Substitutions in a minibinder against an Emticicia LytTR-type protein

The target is an HTH LytTR-type domain-containing protein from Emticicia.

Target sequence: MLKDFKSYSQDIVYLKADINYTEFYMVDGKKILSTSTLKHHEADERLKDFLRVSKSYLVNKLYIGQYRAHHKDVRIYLTNGYEIKVARRRSVAIKRILQNVPRVNFGA

Starting binder sequence: FPGDFPYFDEDDIDSFIEFMDYLEKYRRSGGSEREYQEMKRRFRKHYREYKRREPKKFREYERERERRREREREE

Predicted starting complex, target first:
Amino acid sequence: MLKDFKSYSQDIVYLKADINYTEFYMVDGKKILSTSTLKHHEADERLKDFLRVSKSYLVNKLYIGQYRAHHKDVRIYLTNGYEIKVARRRSVAIKRILQNVPRVNFGA
Amino acid sequence: FPGDFPYFDEDDIDSFIEFMDYLEKYRRSGGSEREYQEMKRRFRKHYREYKRREPKKFREYERERERRREREREE
């Protein structure tokens, strides 16, 4: 049964908004589909350590490996190699958060 | 729909059937018919694909669903 999987947030790499639903991309490569919005999940206490990097992506900080920042062009690279572009309006806040933990910035 | 449930694992057809049963139960318990129909539309592609992969399982699900609806009409 899948109802408690958010309590194991270390098993979630990122969430992606789709037109019809929200996708959870799991560590083991599985995809769990939800009827709730990304905004709904962003407010969930179990996901408090996730970063909303754009309207389409809510990313587990645990799996952000590297980032590239040049002015407001900020991109993050997950430990699985996936690249996510940070929305321009969120770039300053996200860059500040990423600078406070050991991560590689290619654009600095 | 309620907070954390239902969900389904895209690779687990049984979890999708549980998800569909939950939607049906929500409708029967006084939930919004419009929300129910919208959720069916949003996942129609998944329904068709899973039924193609497991046709016997979906025939059984559909028969059970229809039997429940018939009982409801007869009350």
């Amino acid at each position: 049964m899948l109802k408690d999987f958010k309590s194991y947030s270390q098993d979630i790499v990122y969430l992606k908004a789709d037109i019809n639903y929200t996708e959870f991309y799991m560590v083991d490569g599985k995809k769990i589909l939800s009827t709730s919005t990304l905004k709904h999940h962003e407010a969930d206490e179990r996901l408090k350590d996730f970063l909303r990097v754009s309207k389409s992506y809510l990313v587990n900080k645990l799996y952000i490996g590297q980032y590239r920042a040049h002015h407001k062009d900020v991109r993050i690279y997950l430990t699985n190699g996936y690249e996510i572009k940070v929305a321009r309006r969120r770039s300053v806040a996200i860059k500040r958060i990423l600078q406070n933990v050991p991560r590689v910035n290619f654009g600095a | 729909f309620p907070g954390d449930f239902p969900y389904f694992d895209e690779d687990d057809i049984d979890s999708f059937i549980e998800f569909m049963d939950y939607l049906e139960k929500y409708r029967r318990s006084g939930g919004s018919e419009r929300e129910y129909q919208e959720m069916k539309r949003r996942f129609r592609k998944h329904y068709r694909e899973y039924k193609r992969r497991e046709p016997k399982k979906f025939r059984e699900y559909e028969r059970e669903r229809e039997r429940r609806r018939e009982r409801e009409r007869e009350e």

All structures and binding outcomes described here are computed, and none has been checked by experiment.

The first mutant carries Met39Thr, in helix 2 of the binder, and ranks better than the starting design. Methionine rests against the target's loop residue Thr35, whereas the shorter threonine only grazes it, and binder Arg42 loses a hydrogen bond to the backbone of target Asn20. These reduced contacts do not explain the gain. The mutant becomes the reference, the best design so far, on which further substitutions are made and against which they are judged.

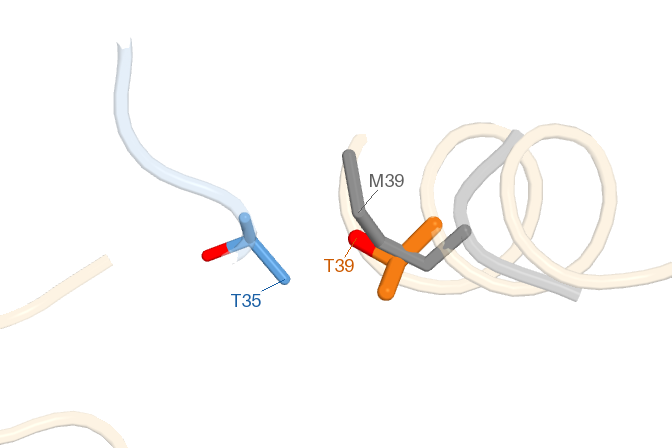
Met39Thr beside target Thr35, with the old side chain in gray, the new one in orange and the target in blue. Here and below, any dashes link polar atoms that lie close in one sampled model; only those that persist from model to model count as bonds in the text.

Tyr7Trp, in the binder's N-terminal loop, is predicted to bind far worse. The tyrosine nestles among target Phe5, Phe24, Ile32, Ser34 and His41 and hydrogen-bonds to Lys6. With tryptophan, the binder has no reliable placement on the target. The larger double ring may be too bulky for this partly hydrophobic site.

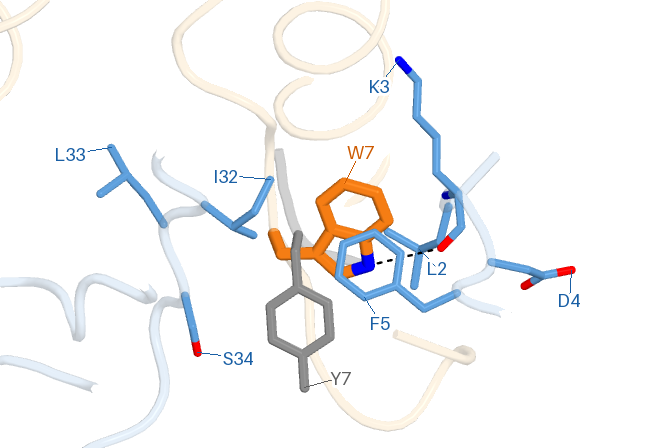
Tyr7Trp, with target residues including Phe5, Ile32 and Ser34.

Arg42Met and Phe43Tyr, made together in helix 2, are strongly disfavored by the calculation. In the reference, Arg42 lies against target Asn20, and Phe43 covers target Tyr21, Leu33 and Thr35. The mutant's position is too uncertain for new contacts to be read. Either the lost charge or the added hydroxyl could be responsible, and the pair does not separate them.

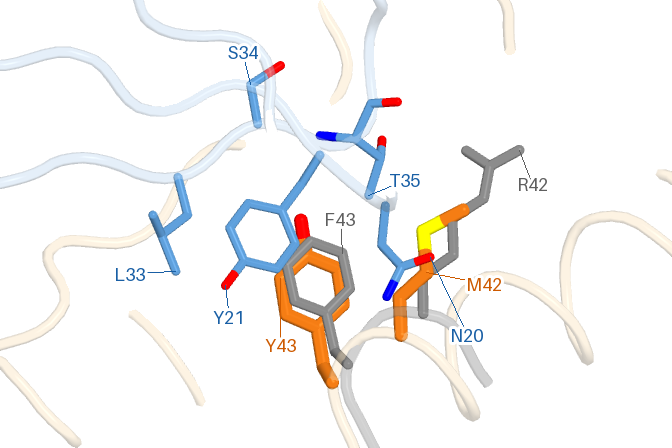
Arg42Met and Phe43Tyr, with target Asn20, Tyr21 and Leu33 through Thr35.

With Tyr7Gly in the loop, the design ranks worse than the reference. Glycine gives up the ring's contacts and the hydrogen bond to target Lys6, and merely brushes target Leu33 and Ser34. The binder's own Phe5 now meets target Phe24, Ser34 and His41, part of the surface the tyrosine covered. That partial replacement may be why removing the ring costs less than enlarging it.

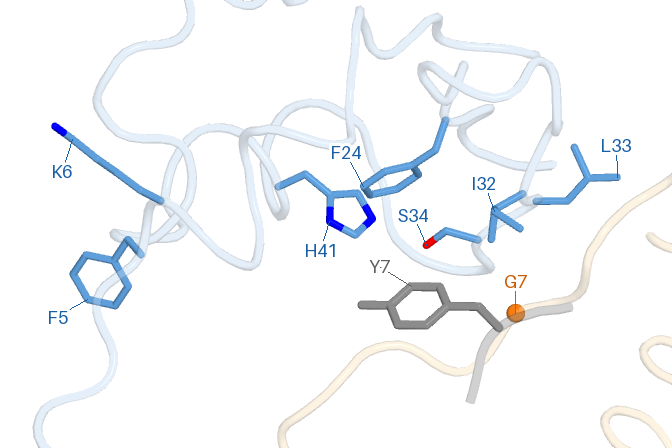
Tyr7Gly, with target residues including Phe5, Lys6, Phe24, Ile32 and His41.

The mutant combining Tyr7Phe and Phe8Asn is expected to be a much weaker binder. It removes the hydroxyl at position 7 and puts a small polar amide at position 8, where phenylalanine both leans on target Leu33 and shares a backbone hydrogen bond with it. No dependable bound arrangement emerges. Losing hydrophobic cover over that strand residue is a plausible cause, though neither substitution is tested alone.

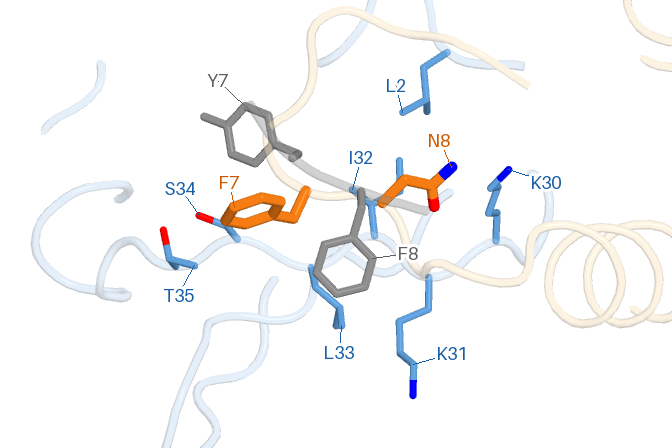
Tyr7Phe and Phe8Asn, with target Leu2 and Lys30 through Thr35.

Glu18Trp, in helix 1, ranks far worse. The glutamate has no consistent contact with the target, yet the mutant cannot be placed with confidence, so the contacts offer no explanation. Exchanging a charged residue for a large aromatic one might disturb the binder's own structure.

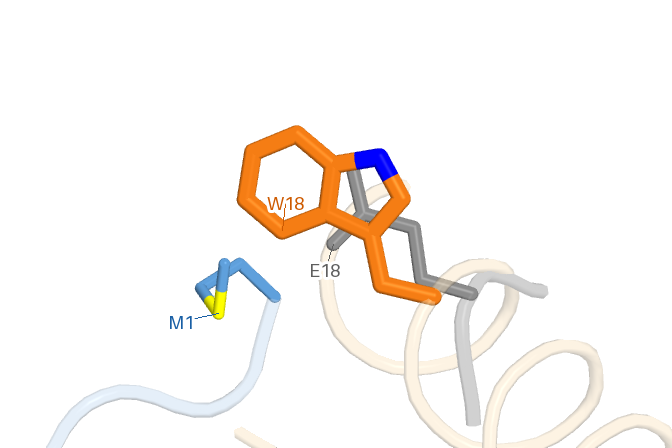
Glu18Trp, shown with target Met1.

The loop substitution Glu10Tyr is predicted to bind worse. Glu10 pairs its backbone with that of target Lys31, forms a salt bridge with the same lysine, and lies against both Lys31 and Leu33. Tyrosine keeps the backbone hydrogen bond and the packing, but the salt bridge disappears and the binder shifts on the target. This suggests that the negative charge contributes something that packing alone cannot supply.

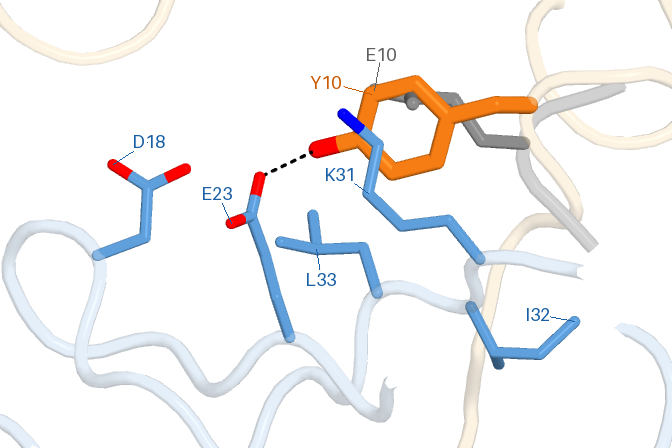
Glu10Tyr, with target Asp18, Glu23 and Lys31 through Leu33.

Phe8Leu, made alone in the loop, is heavily disfavored by the calculation. Where phenylalanine holds target Leu33 through both side chain and backbone, the leucine mutant has no well-defined binding mode. Since leucine is also hydrophobic, the position seems to need more than a nonpolar group, probably the reach or flat face of the ring.

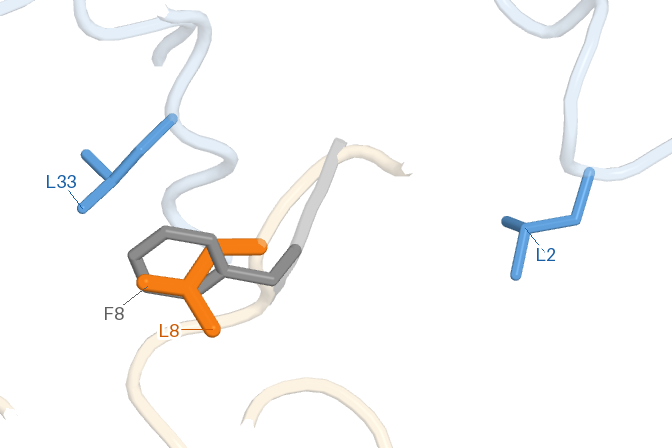
Phe8Leu, with target Leu2 and Leu33.

His46Gln, in helix 2, gives a design expected to bind much more weakly. The histidine sits against target Tyr21 and Leu33, and the model with glutamine is too uncertain to assign contacts. Glutamine can mimic some of histidine's hydrogen bonding but has no ring, so ring packing may be what matters here.

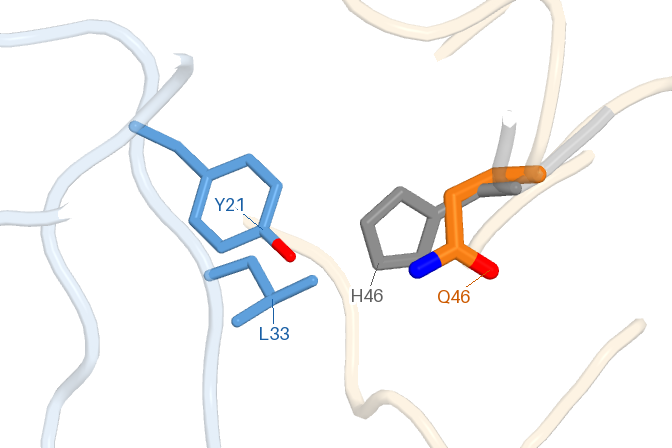
His46Gln, with target Tyr21 and Leu33.

Arg41Ala together with Phe43Trp, both in helix 2, ranks far below the reference. Arg41 makes no lasting contact with the target, while Phe43 touches target Tyr21, Leu33 and Thr35. The mutant finds no convincing fit. Crowding by tryptophan would be consistent with the earlier pair containing Phe43Tyr, but a second substitution clouds the reading in both cases.

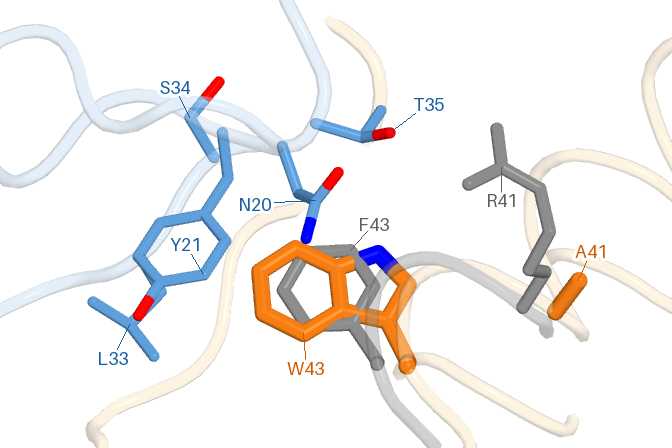
Arg41Ala and Phe43Trp, with target Asn20, Tyr21 and Leu33 through Thr35.

For Glu10Gly, predicted binding is far worse. Glycine removes the side chain that pairs with the charge of target Lys31 and rests on Leu33, and the complex is no longer modeled reliably. Tyrosine also lacks the charge but costs less, so the additional penalty may come from lost packing or from a more flexible backbone that pairs less readily with the target strand.

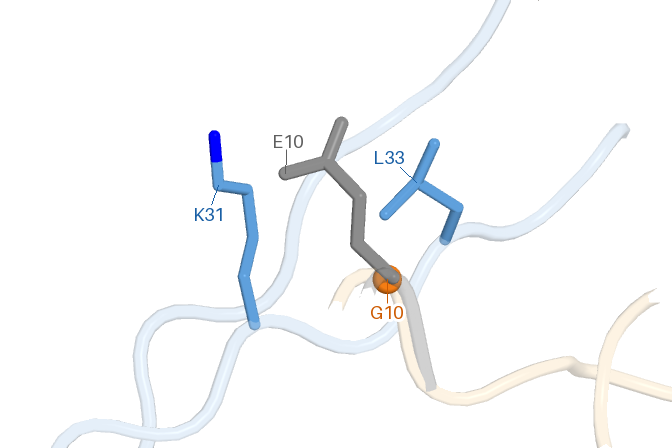
Glu10Gly, with target Lys31 and Leu33.

Asp9Ile, at the neighboring loop position, ranks far worse. The aspartate only skims target Leu2, Lys30 and Lys31, and with isoleucine the binder's placement becomes uncertain. Such light contacts do not account for so large a loss. Position 9 does lie between the binder residues that pair with the target backbone, and a bulky nonpolar group might unsettle that stretch.

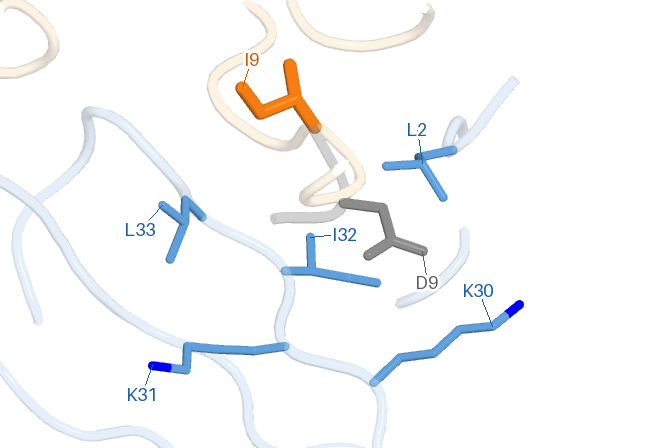
Asp9Ile laid onto the reference pose, with target Leu2 and Lys30 through Leu33.

Asp9Thr, at the same position, is favored by the calculation. Threonine settles against target Lys30, which aspartate hardly reaches. Elsewhere, binder Tyr7 loses its hydrogen bond to target Lys6 and its contact with His41, and binder Glu10 loses contact with target Leu33. Threonine and isoleucine are both beta-branched, a shape that suits extended backbones, so threonine's smaller size or its hydroxyl probably makes the difference. The reference now carries Met39Thr and Asp9Thr.

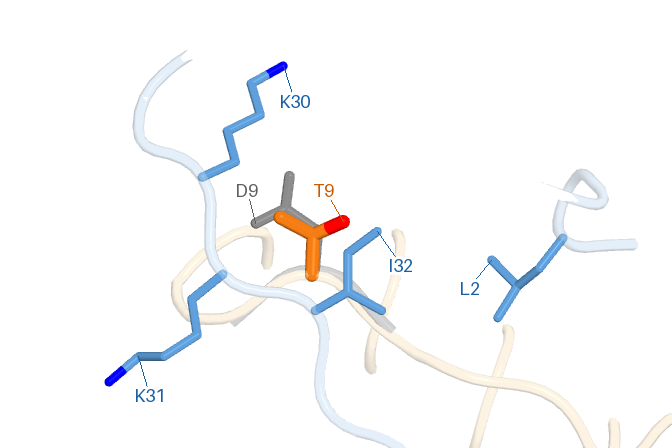
Asp9Thr, with target Leu2, Lys30, Lys31 and Ile32.

Phe5Ser in the loop and Phe43Ser in helix 2 are together predicted to bind better. In the reference, binder Phe5 makes only glancing contact with target Thr35. Ser5 instead hydrogen-bonds to target Ser34, Thr35 and Ser36, in a network involving both side chains and backbone, as suits a small hydroxyl residue on a polar surface.

Ser43, meanwhile, gives up the ring's packing against target Tyr21, Leu33 and Thr35 and retains just a faint contact with Tyr21. Around it, binder Phe8 gains contact with target Tyr21, Glu10 with target Leu33 and Thr39 with target Thr35, while binder His46 parts from Leu33. The new hydrogen bonds are an appealing explanation, but neither substitution can be credited alone. Both are carried into the reference.

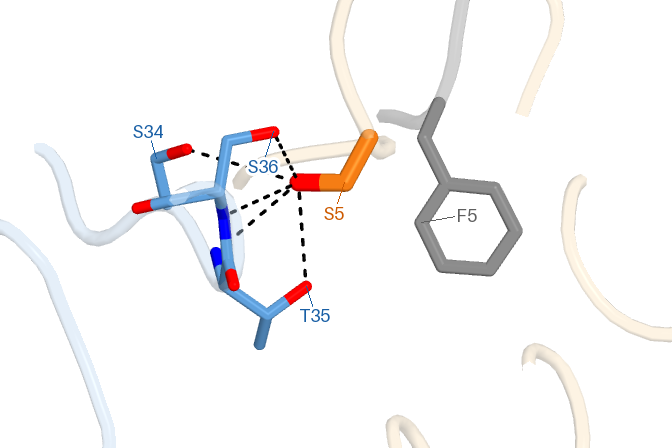
Phe5Ser, with target Ser34, Thr35 and Ser36.

Pairing Phe8Ile in the loop with Arg42Ser in helix 2 gives a mutant that ranks far worse. Phe8 now spans target Tyr21 and Leu33, and Arg42 lies along target Asn20 and Thr35 while its backbone hydrogen-bonds to Tyr21. With both side chains shortened, no trustworthy complex results. The outcome agrees with that of Phe8Leu, although losing the arginine may also contribute.

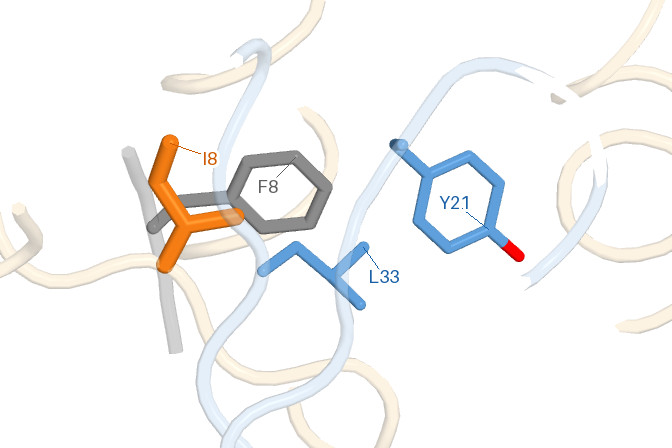
Phe8Ile, with target Tyr21 and Leu33.

Asp4Val, near the binder's N-terminus, is expected to make a much weaker binder. The aspartate forms salt bridges with target Lys6 and Arg46 and a hydrogen bond with His40. Valine keeps no stable contact, and binder Tyr7 also loses a hydrogen bond to the backbone of target Lys3. The carboxylate's favorable interactions appear to outweigh any repulsion from nearby target Asp44.

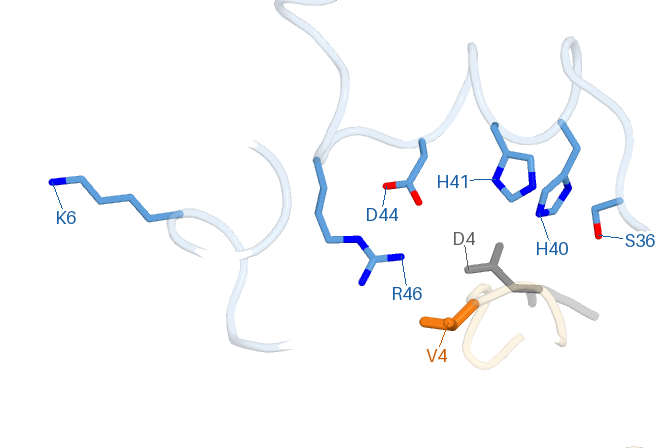
Asp4Val, with target residues including Lys6, His40, Asp44 and Arg46.

Phe8Ile combined with Ser43Ala is strongly disfavored by the calculation. Ser43 has only marginal contact with target Tyr21, whereas Phe8 engages both Tyr21 and Leu33, and the mutant's binding geometry is unresolved. Loss of the ring is the likelier cause, given Phe8Leu, but a contribution from the alanine cannot be excluded. The reference is unchanged.

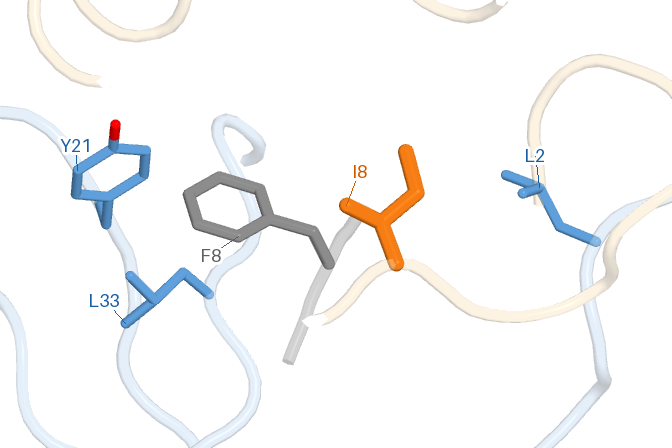
Phe8Ile laid onto the reference pose, with target Leu2, Tyr21 and Leu33.

The best design of the series carries Phe5Ser, Asp9Thr, Met39Thr and Phe43Ser. It ranks far better than the starting design, and its interface is modeled with confidence.

Final binder sequence: FPGDSPYFTEDDIDSFIEFMDYLEKYRRSGGSEREYQETKRRSRKHYREYKRREPKKFREYERERERRREREREE

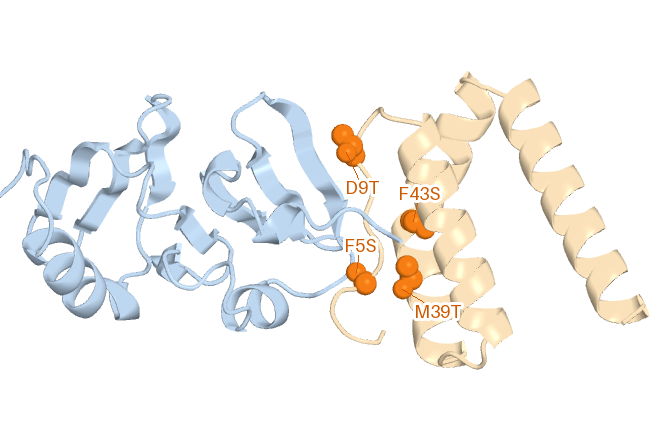
The whole final complex, with the target in pale blue, the binder in pale orange and the side chains that differ from the start as orange spheres.

The predictions favor a binder whose N-terminal loop runs along the target strand from Lys30 to Ser34, with binder positions 8 and 10 making backbone hydrogen bonds to target Leu33 and Lys31. They favor acidic side chains at both ends of this segment, Asp4 facing target Lys6 and Arg46, and Glu10 facing target Lys31. Between them, the preferred residues are tyrosine at position 7, against target Leu2, Phe5, Ile32 and Ser34, and phenylalanine at position 8, over target Tyr21 and Leu33. A small polar threonine does best among the residues tried at position 9. Serine at position 5 suits the hydroxyl-rich target stretch from Ser34 to Ser36, though its benefit is seen only alongside serine at position 43.

On helix 2, the calculations favor histidine at position 46, which contacts and hydrogen-bonds to target Tyr21, and threonine over methionine at position 39, beside target Thr35. Keeping Arg42 near target Asn20 and avoiding rings larger than phenylalanine at position 43 are more tentative preferences, since both rest on double mutants.

The changes predicted to weaken binding include replacing either of the acidic anchors with a neutral residue, enlarging or deleting the ring at position 7, removing the ring at position 8 or 46, and placing isoleucine at position 9. Tryptophan at position 18 is also disfavored, so a position without steady target contacts cannot be assumed free to vary.